An arginine on a helix of the target, the pyruvoyl-dependent arginine decarboxylase of Methanopyrus, stood at the heart of this site, flanked by a β-sheet and loops bearing acidic residues. The binder was a 93-residue miniprotein. All structures and effects on binding were computed, not measured.

Target: MGVPKKYALVSGTGEADTSLAAFDAALIDAGIGDCNLVELSSILPPNAEEDDLPEFPPGSIVPAVVAKAVGRGLVSSCICVGRLESGLGIVSERAATDSVETVRRLAKRDVEEMARLRGEKLVEVRTVTASTEPEDAEWAAAVAAVVFWG

Starting binder: GKLLIRAIAGLDSSDVEDEMFARLNKAAERLAKKYGLDPNDPAFQYRVKIAIARLFRHLVADIKTEEEAEKFLDAVEKEFEKELKKQIKKLLQ

Predicted starting complex, target first:
Amino acid sequence: MGVPKKYALVSGTGEADTSLAAFDAALIDAGIGDCNLVELSSILPPNAEEDDLPEFPPGSIVPAVVAKAVGRGLVSSCICVGRLESGLGIVSERAATDSVETVRRLAKRDVEEMARLRGEKLVEVRTVTASTEPEDAEWAAAVAAVVFWG
Amino acid sequence: GKLLIRAIAGLDSSDVEDEMFARLNKAAERLAKKYGLDPNDPAFQYRVKIAIARLFRHLVADIKTEEEAEKFLDAVEKEFEKELKKQIKKLLQ
Repeated sequence: MGVPKKYALVSGTGEADTSLAAFDAALIDAGIGDCNLVELSSILPPNAEEDDLPEFPPGSIVPAVVAKAVGRGLVSSCICVGRLESGLGIVSERAATDSVETVRRLAKRDVEEMARLRGEKLVEVRTVTASTEPEDAEWAAAVAAVVFWG
Repeated sequence: GKLLIRAIAGLDSSDVEDEMFARLNKAAERLAKKYGLDPNDPAFQYRVKIAIARLFRHLVADIKTEEEAEKFLDAVEKEFEKELKKQIKKLLQ
């Protein structure tokens, strides 16, 4: 597995009468529902370029940093991406049965601390979020992700 | 529910989002008082959180100037107030 050259920030929400199906619906809404995701921790390569999410063939093995929340009430997820002076990207994911404002604040704090640990200043901070509650089903899910390929 | 804000010259998208939440929380306090509700009541605060979540379903913005950021924030605040009023009515039923 090499260093990916492309990435996209995605988010989605869904609801269903089982927790797994709600998560599946959120992934479908995010455009990655038919992928087999390989979860990554926290790094965006310095030379990776943002691009539009491609249509992956079903069953594609796709690396991603994923924030997910599944619950019977309010669920929220956030991915926060920080770019360092060196060009390296650092990524935090937060998800909870809580407000989108709270998970976003915590994700930003994570990125600030990760930059401090590396002794570098952040030159850019971006977030992508998802938040929802069940309306017509028992379960809801919120997903935010940075997805890699190339 | 998605929120996507592109970075703009002289503003980080994160800064626009911070100002958005500050405005929404202030608007929530004003509406709570208008309806005779305690703005710190957990039941009311839950409705505020739901209104924000529903707001995020429909927000896509391509903001390039501070004037565009202000128009976006004004529009978002108005939409939030409409949604929060619906949530308050559910709370009071």

That arginine, Arg104, met the binder's first helix. In the contacts below, each binder residue is named ahead of its target partners.

## Mutant 1: L3Q+I50R+I52N

This mutant was predicted to be strongly deleterious relative to the starting design, and no reliable complex emerged. Ile50, in the second helix, had rested against the target's Leu74 and Glu133, while Leu3 and Ile52 only grazed the target. Replacing these hydrophobic side chains with polar ones may have disturbed the interface or the fold.

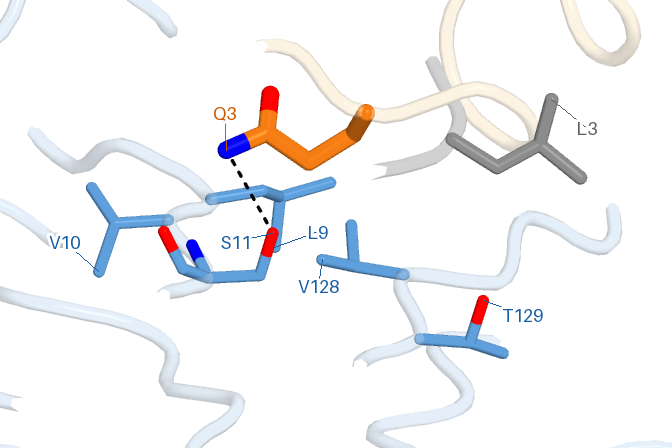
L3Q near target Val128 and Thr129, with the old side chain in gray, the new in orange and target residues in blue. Each close-up shows one of several predicted models, with close polar atoms joined by dashes; the discussion ignores those that don't recur across predictions.

## Mutant 2: D15K+F21Y+R54K

These substitutions were expected to help and were carried forward. Tyr21 kept the ring's packing against the target's Val100 and Glu101, but not Arg104. Lys54 retained the salt bridge to Glu135 without that to Glu133, and position 15 remained free of stable contacts. Elsewhere, Arg57 lost its hydrogen bond to Thr132, but Lys2 gained Gly12 and a salt bridge to Asp29, and Leu4 reached Leu9. A better-seated binder strand may explain the gain.

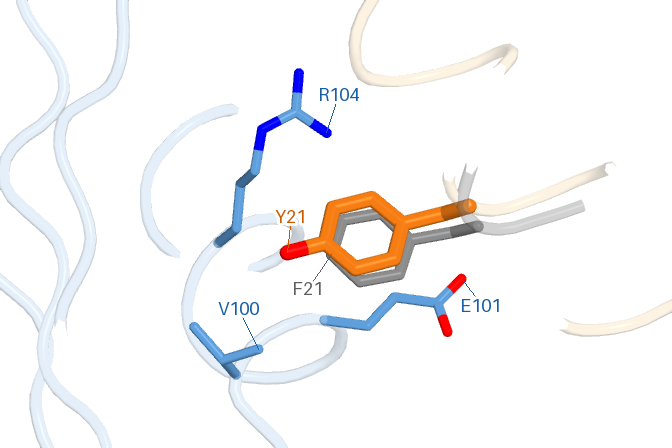
F21Y beside target Val100, Glu101 and Arg104.

## Mutant 3: L4S+S14Q+E17R

Compared with the best design so far, this combination was expected to hurt badly and gave no dependable binding geometry. Leu4 had covered the target's Leu9 and Val128, Ser14 had hydrogen-bonded to Arg104 and Lys108, and Glu17 had formed a salt bridge with Arg104. Reversing that charge probably introduced repulsion, while serine offered little to the hydrophobic patch.

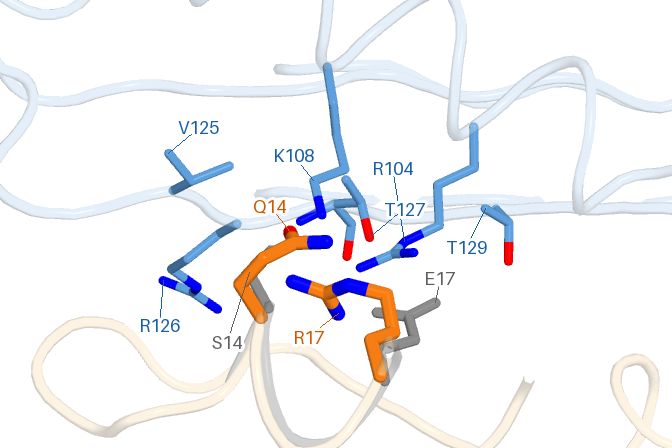
S14Q and E17R overlaid on the earlier pose, near target Arg104, Lys108 and Thr127.

## Mutant 4: E17G+Y21F+I50Y

A strongly deleterious effect was predicted, with the binder's placement unresolved. Glycine removed the carboxylate that had engaged the target's Arg104 and Thr127, and tyrosine added bulk where Ile50 had met Leu74. Phe21 seemed a less likely cause, since the starting design had accommodated it.

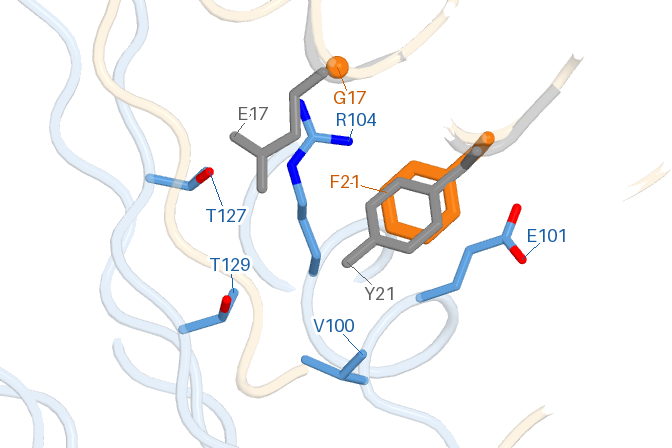
Y21F and E17G overlaid on the earlier pose, near target Val100, Arg104 and Thr127.

## Mutant 5: I52L+R57K

This pair was predicted to be beneficial and joined the best design so far. Leu52 brushed the target's Val100 and Glu101, where isoleucine had brushed only Val100. Neither side chain at loop position 57 made a lasting contact, so the interface offered little explanation.

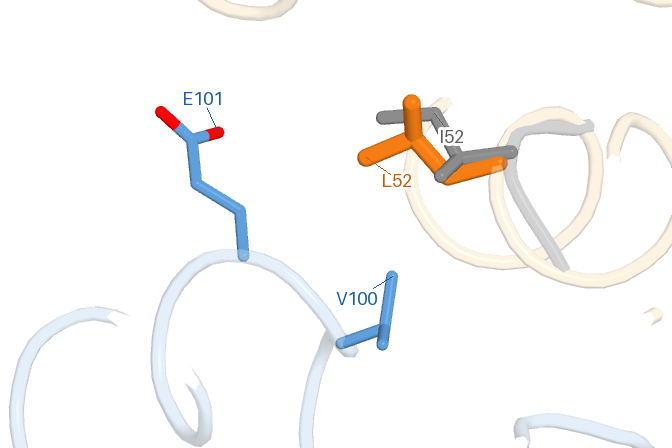
I52L near target Val100 and Glu101.

## Mutant 6: L4F+I50R+K54N

The mutant was expected to hurt severely, and its complex could not be modelled reliably. Asparagine could not reproduce Lys54's salt bridge to the target's Glu135. Phenylalanine and arginine may also have fitted poorly where Leu4 and Ile50 had lain against nonpolar side chains.

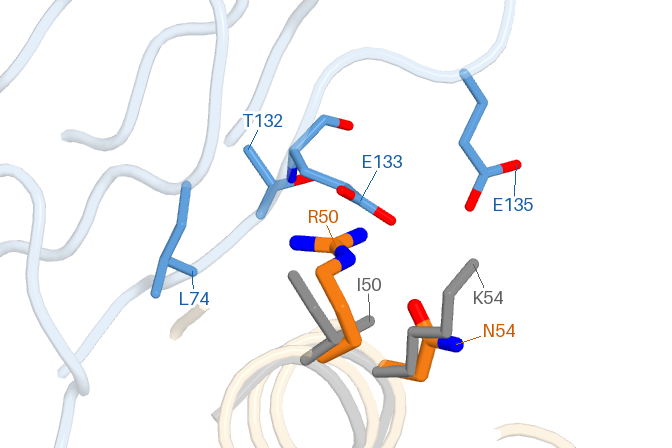
I50R and K54N overlaid on the earlier pose, near target Leu74, Glu133 and Glu135.

## Mutant 7: L4I+S14F+K82E

These changes were predicted to be highly deleterious. The binder shifted, and Ile4 lay against the target's Arg126 instead of Leu9 and Val128. Phe14 packed against Lys108, Glu112, Leu122 and Val125 but lost serine's hydrogen bonds, while position 82 stayed out of contact. Despite new polar contacts elsewhere, Gly1 lost its backbone pairing with Ser131, suggesting a displaced strand.

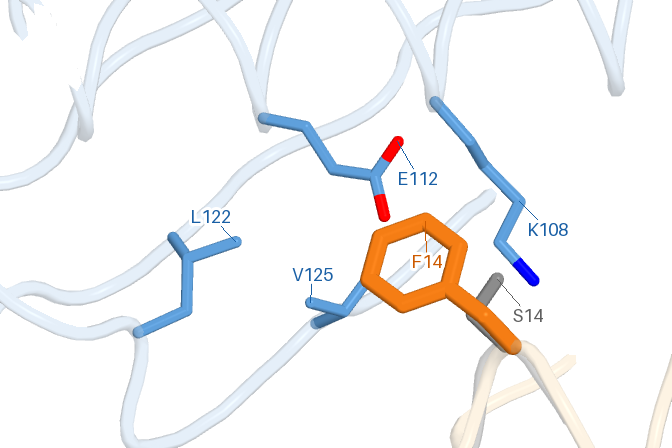
S14F near target Lys108, Glu112, Leu122 and Val125, with the old binder overlaid on the new pose.

## Mutant 8: L11I+A43E

The predicted effect was neutral, and the pair was not retained. Neither loop position 11 nor helical position 43 engaged the target stably before or after substitution.

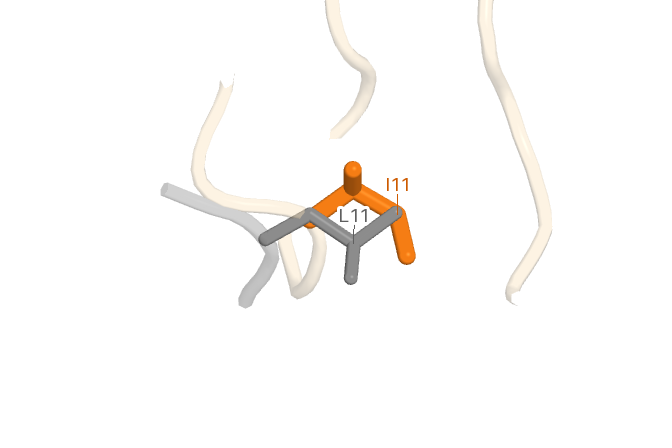
L11I, with no target residue close enough to draw.

## Mutant 9: L4I+R6N+S14Y

This set was expected to hurt. Ile4 lost leucine's hydrophobic contacts, while Asn6 formed a hydrogen bond with the target's Arg126, which Arg6 had only skimmed. Tyr14 kept the backbone hydrogen bond to Arg104 but traded serine's side-chain hydrogen bonds for packing, and Asp18 lost its salt bridge to Lys108. The basic patch appeared to suit a small hydroxyl side chain better than a ring.

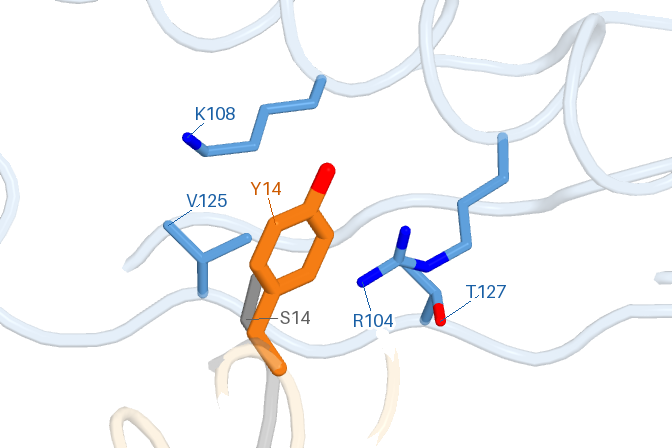
S14Y among target Arg104, Lys108, Val125 and Thr127.

## Mutant 10: L11I+K85E+K89E

A beneficial effect was predicted, and all three substitutions were kept. None made a persistent target contact, before or after. Because L11I had appeared in a neutral mutant, the charge reversals in the third helix may have contributed, but the contacts did not show how.

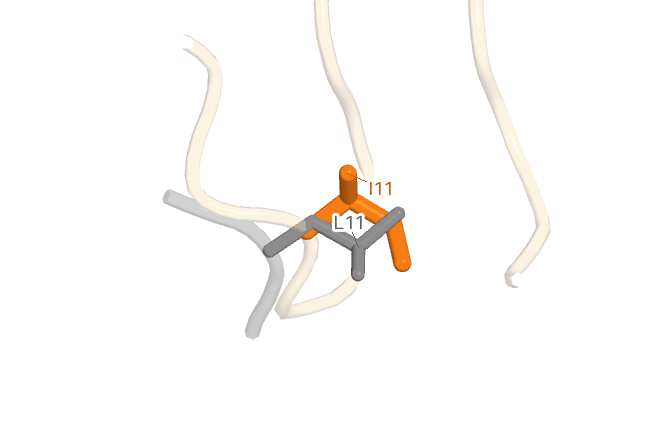
L11I in the binder's loop, with no target residue near enough to show.

## Mutant 11: E17L+D18T+Y46F

This mutant was expected to hurt greatly and yielded no trustworthy complex. Glu17 had paired with the target's Arg104, and Asp18 with Arg104 and Lys108, whereas Tyr46 had by then only grazed Glu133. Loss of the acidic pair was the likeliest explanation.

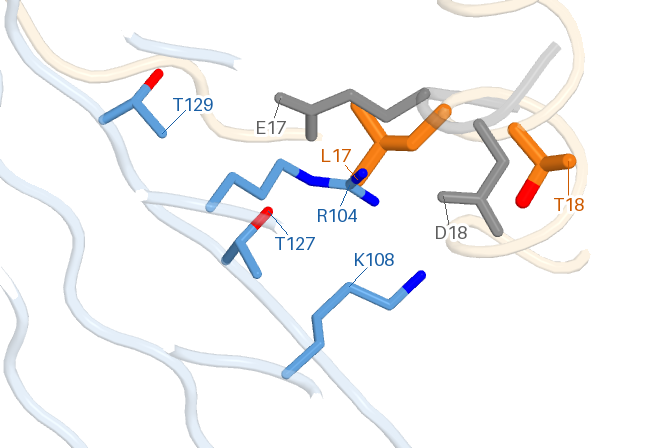
D18T and E17L overlaid on the earlier pose, near target Arg104, Lys108 and Thr127.

## Mutant 12: L3H+I5M+R6I

These strand substitutions were predicted to be strongly deleterious. In the best design so far, Leu3 paired its backbone with the target's Thr129 and Arg6 formed a salt bridge with Asp52. His3 instead hydrogen-bonded to Ser11, and neither Met5 nor Ile6 held a contact. Gly1 also left Ser131 for Asp29, suggesting that the strand had come off the edge of the sheet.

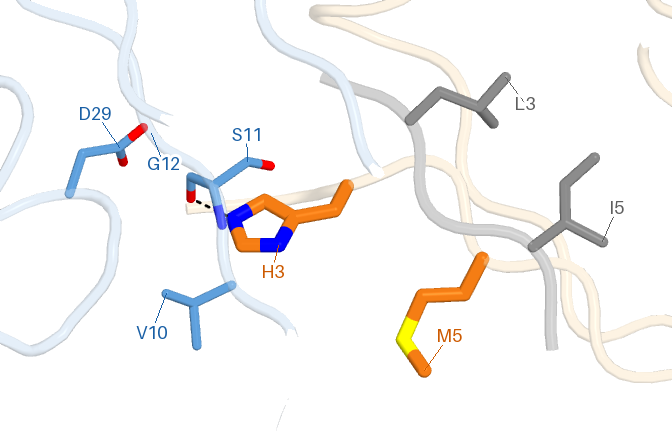
L3H and I5M near target Ser11, Gly12 and Asp29, with the old binder overlaid on the new pose.

## Mutant 13: K2Q+K49W

Replacing these lysines was expected to hurt. Gln2 hydrogen-bonded to the target's Ser11, Thr13 and Asp29, and Trp49 packed against Leu74, Asp98 and Ser99. However, the salt bridges to Asp29 and Asp98 disappeared, as did the pairing of Gly1 with Ser131. The added neutral contacts apparently did not compensate.

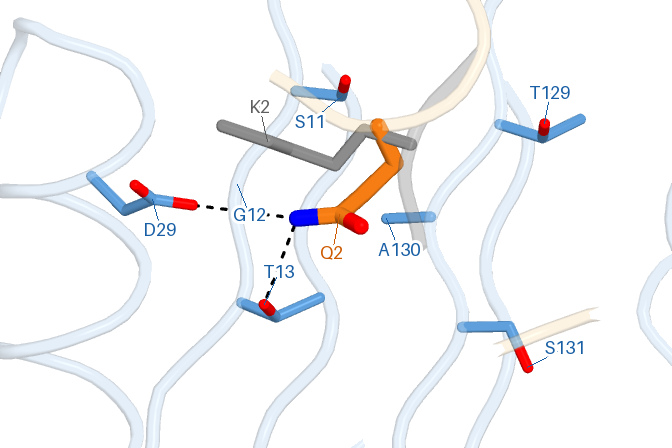
K2Q near target Ser11, Thr13 and Asp29.

## Mutant 14: K2S+L4V+I50W

A large deleterious effect was predicted. Ser2 still touched the target's Ser11 but lost Gly12 and the Asp29 salt bridge. Val4 kept Val128 without reaching Leu9, and Trp50 kept Glu133 without Leu74. The shorter strand residues and the bulky indole probably matched the surface less well.

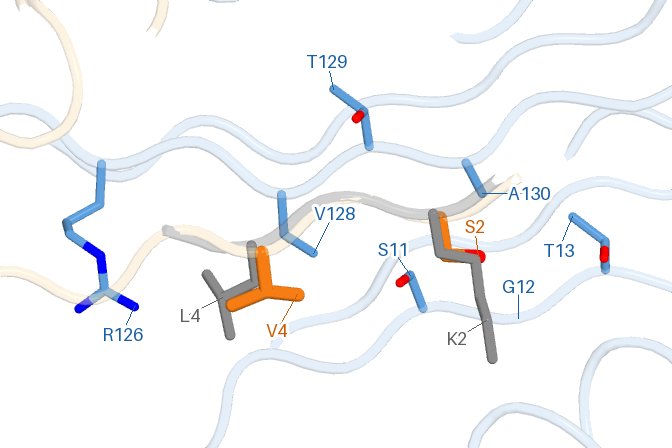
K2S and L4V near target Ser11, Gly12 and Val128.

## Mutant 15: L3F+A53G+K54L

This combination was expected to hurt considerably, although Phe3 preserved the backbone pairing with the target's Thr129. Gly53 lost alanine's close packing on Ser131 and may have loosened the helix. Leu54 lay against Thr132, giving up the salt bridges that lysine by then made with Glu133 and Glu135.

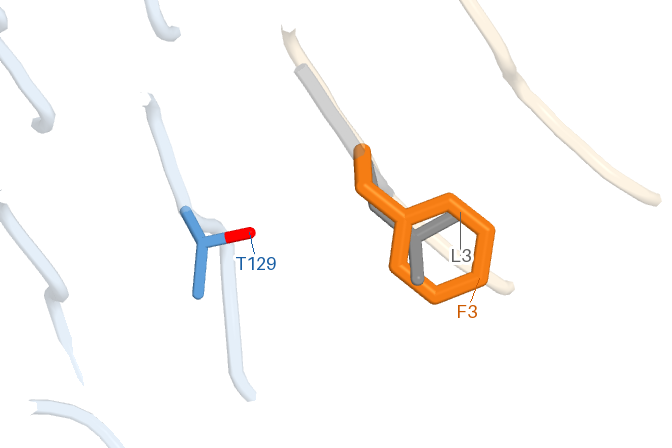
L3F beside target Thr129.

## Mutant 16: S13A+D18E+K49R

Though conservative, these substitutions were predicted to be severely deleterious, with no reliable docking. Ser13 had only skirted the target, but Asp18 had bridged to Arg104 and Lys108, and Lys49 to Asp98. Both charges were preserved, so side-chain length or shape may have mattered, though the cause remained uncertain.

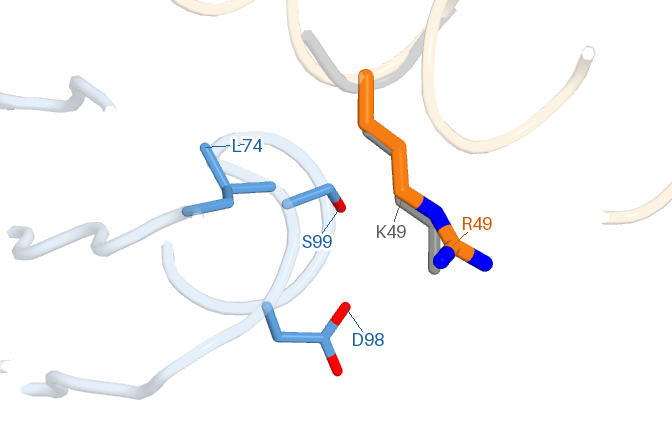
K49R near target Leu74, Asp98 and Ser99.

## Overall design and target preferences

The best design was mutant 10, carrying L11I+D15K+F21Y+I52L+R54K+R57K+K85E+K89E. It was predicted to bind far better than the starting design, with a confidently modelled interface.

Final binder: GKLLIRAIAGIDSSKVEDEMYARLNKAAERLAKKYGLDPNDPAFQYRVKIALAKLFKHLVADIKTEEEAEKFLDAVEKEFEKELEKQIEKLLQ

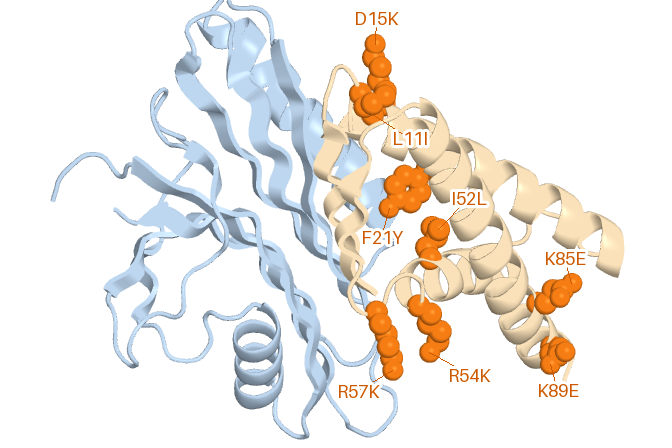
The final complex, with the target in pale blue, the binder in pale orange and side chains that differ from the start as orange spheres.

No substitution was tested alone, so preferences at individual positions remained inferences. The predictions favored a binder strand paired through the backbones of Gly1 and Leu3 with the target's Ser131 and Thr129. Along it, Lys2 and Arg6 met the target's Asp29 and Asp52, and Leu4 covered Leu9 and Val128.

In the first helix, the predictions favored a small hydrogen-bonding Ser14 and acidic Glu17 and Asp18 against the target's Arg104 and Lys108, with an aromatic ring at 21 over Val100. In the second, they favored Lys49 opposite Asp98, Ile50 against Leu74, a compact Ala53 at Ser131 and a positive charge at 54 facing Glu133 and Glu135.

The changes to avoid, by these predictions, were removing those charges, enlarging positions 14 or 50, and replacing Leu4, even with isoleucine or valine. Gains came with conservative changes at the interface and substitutions away from it.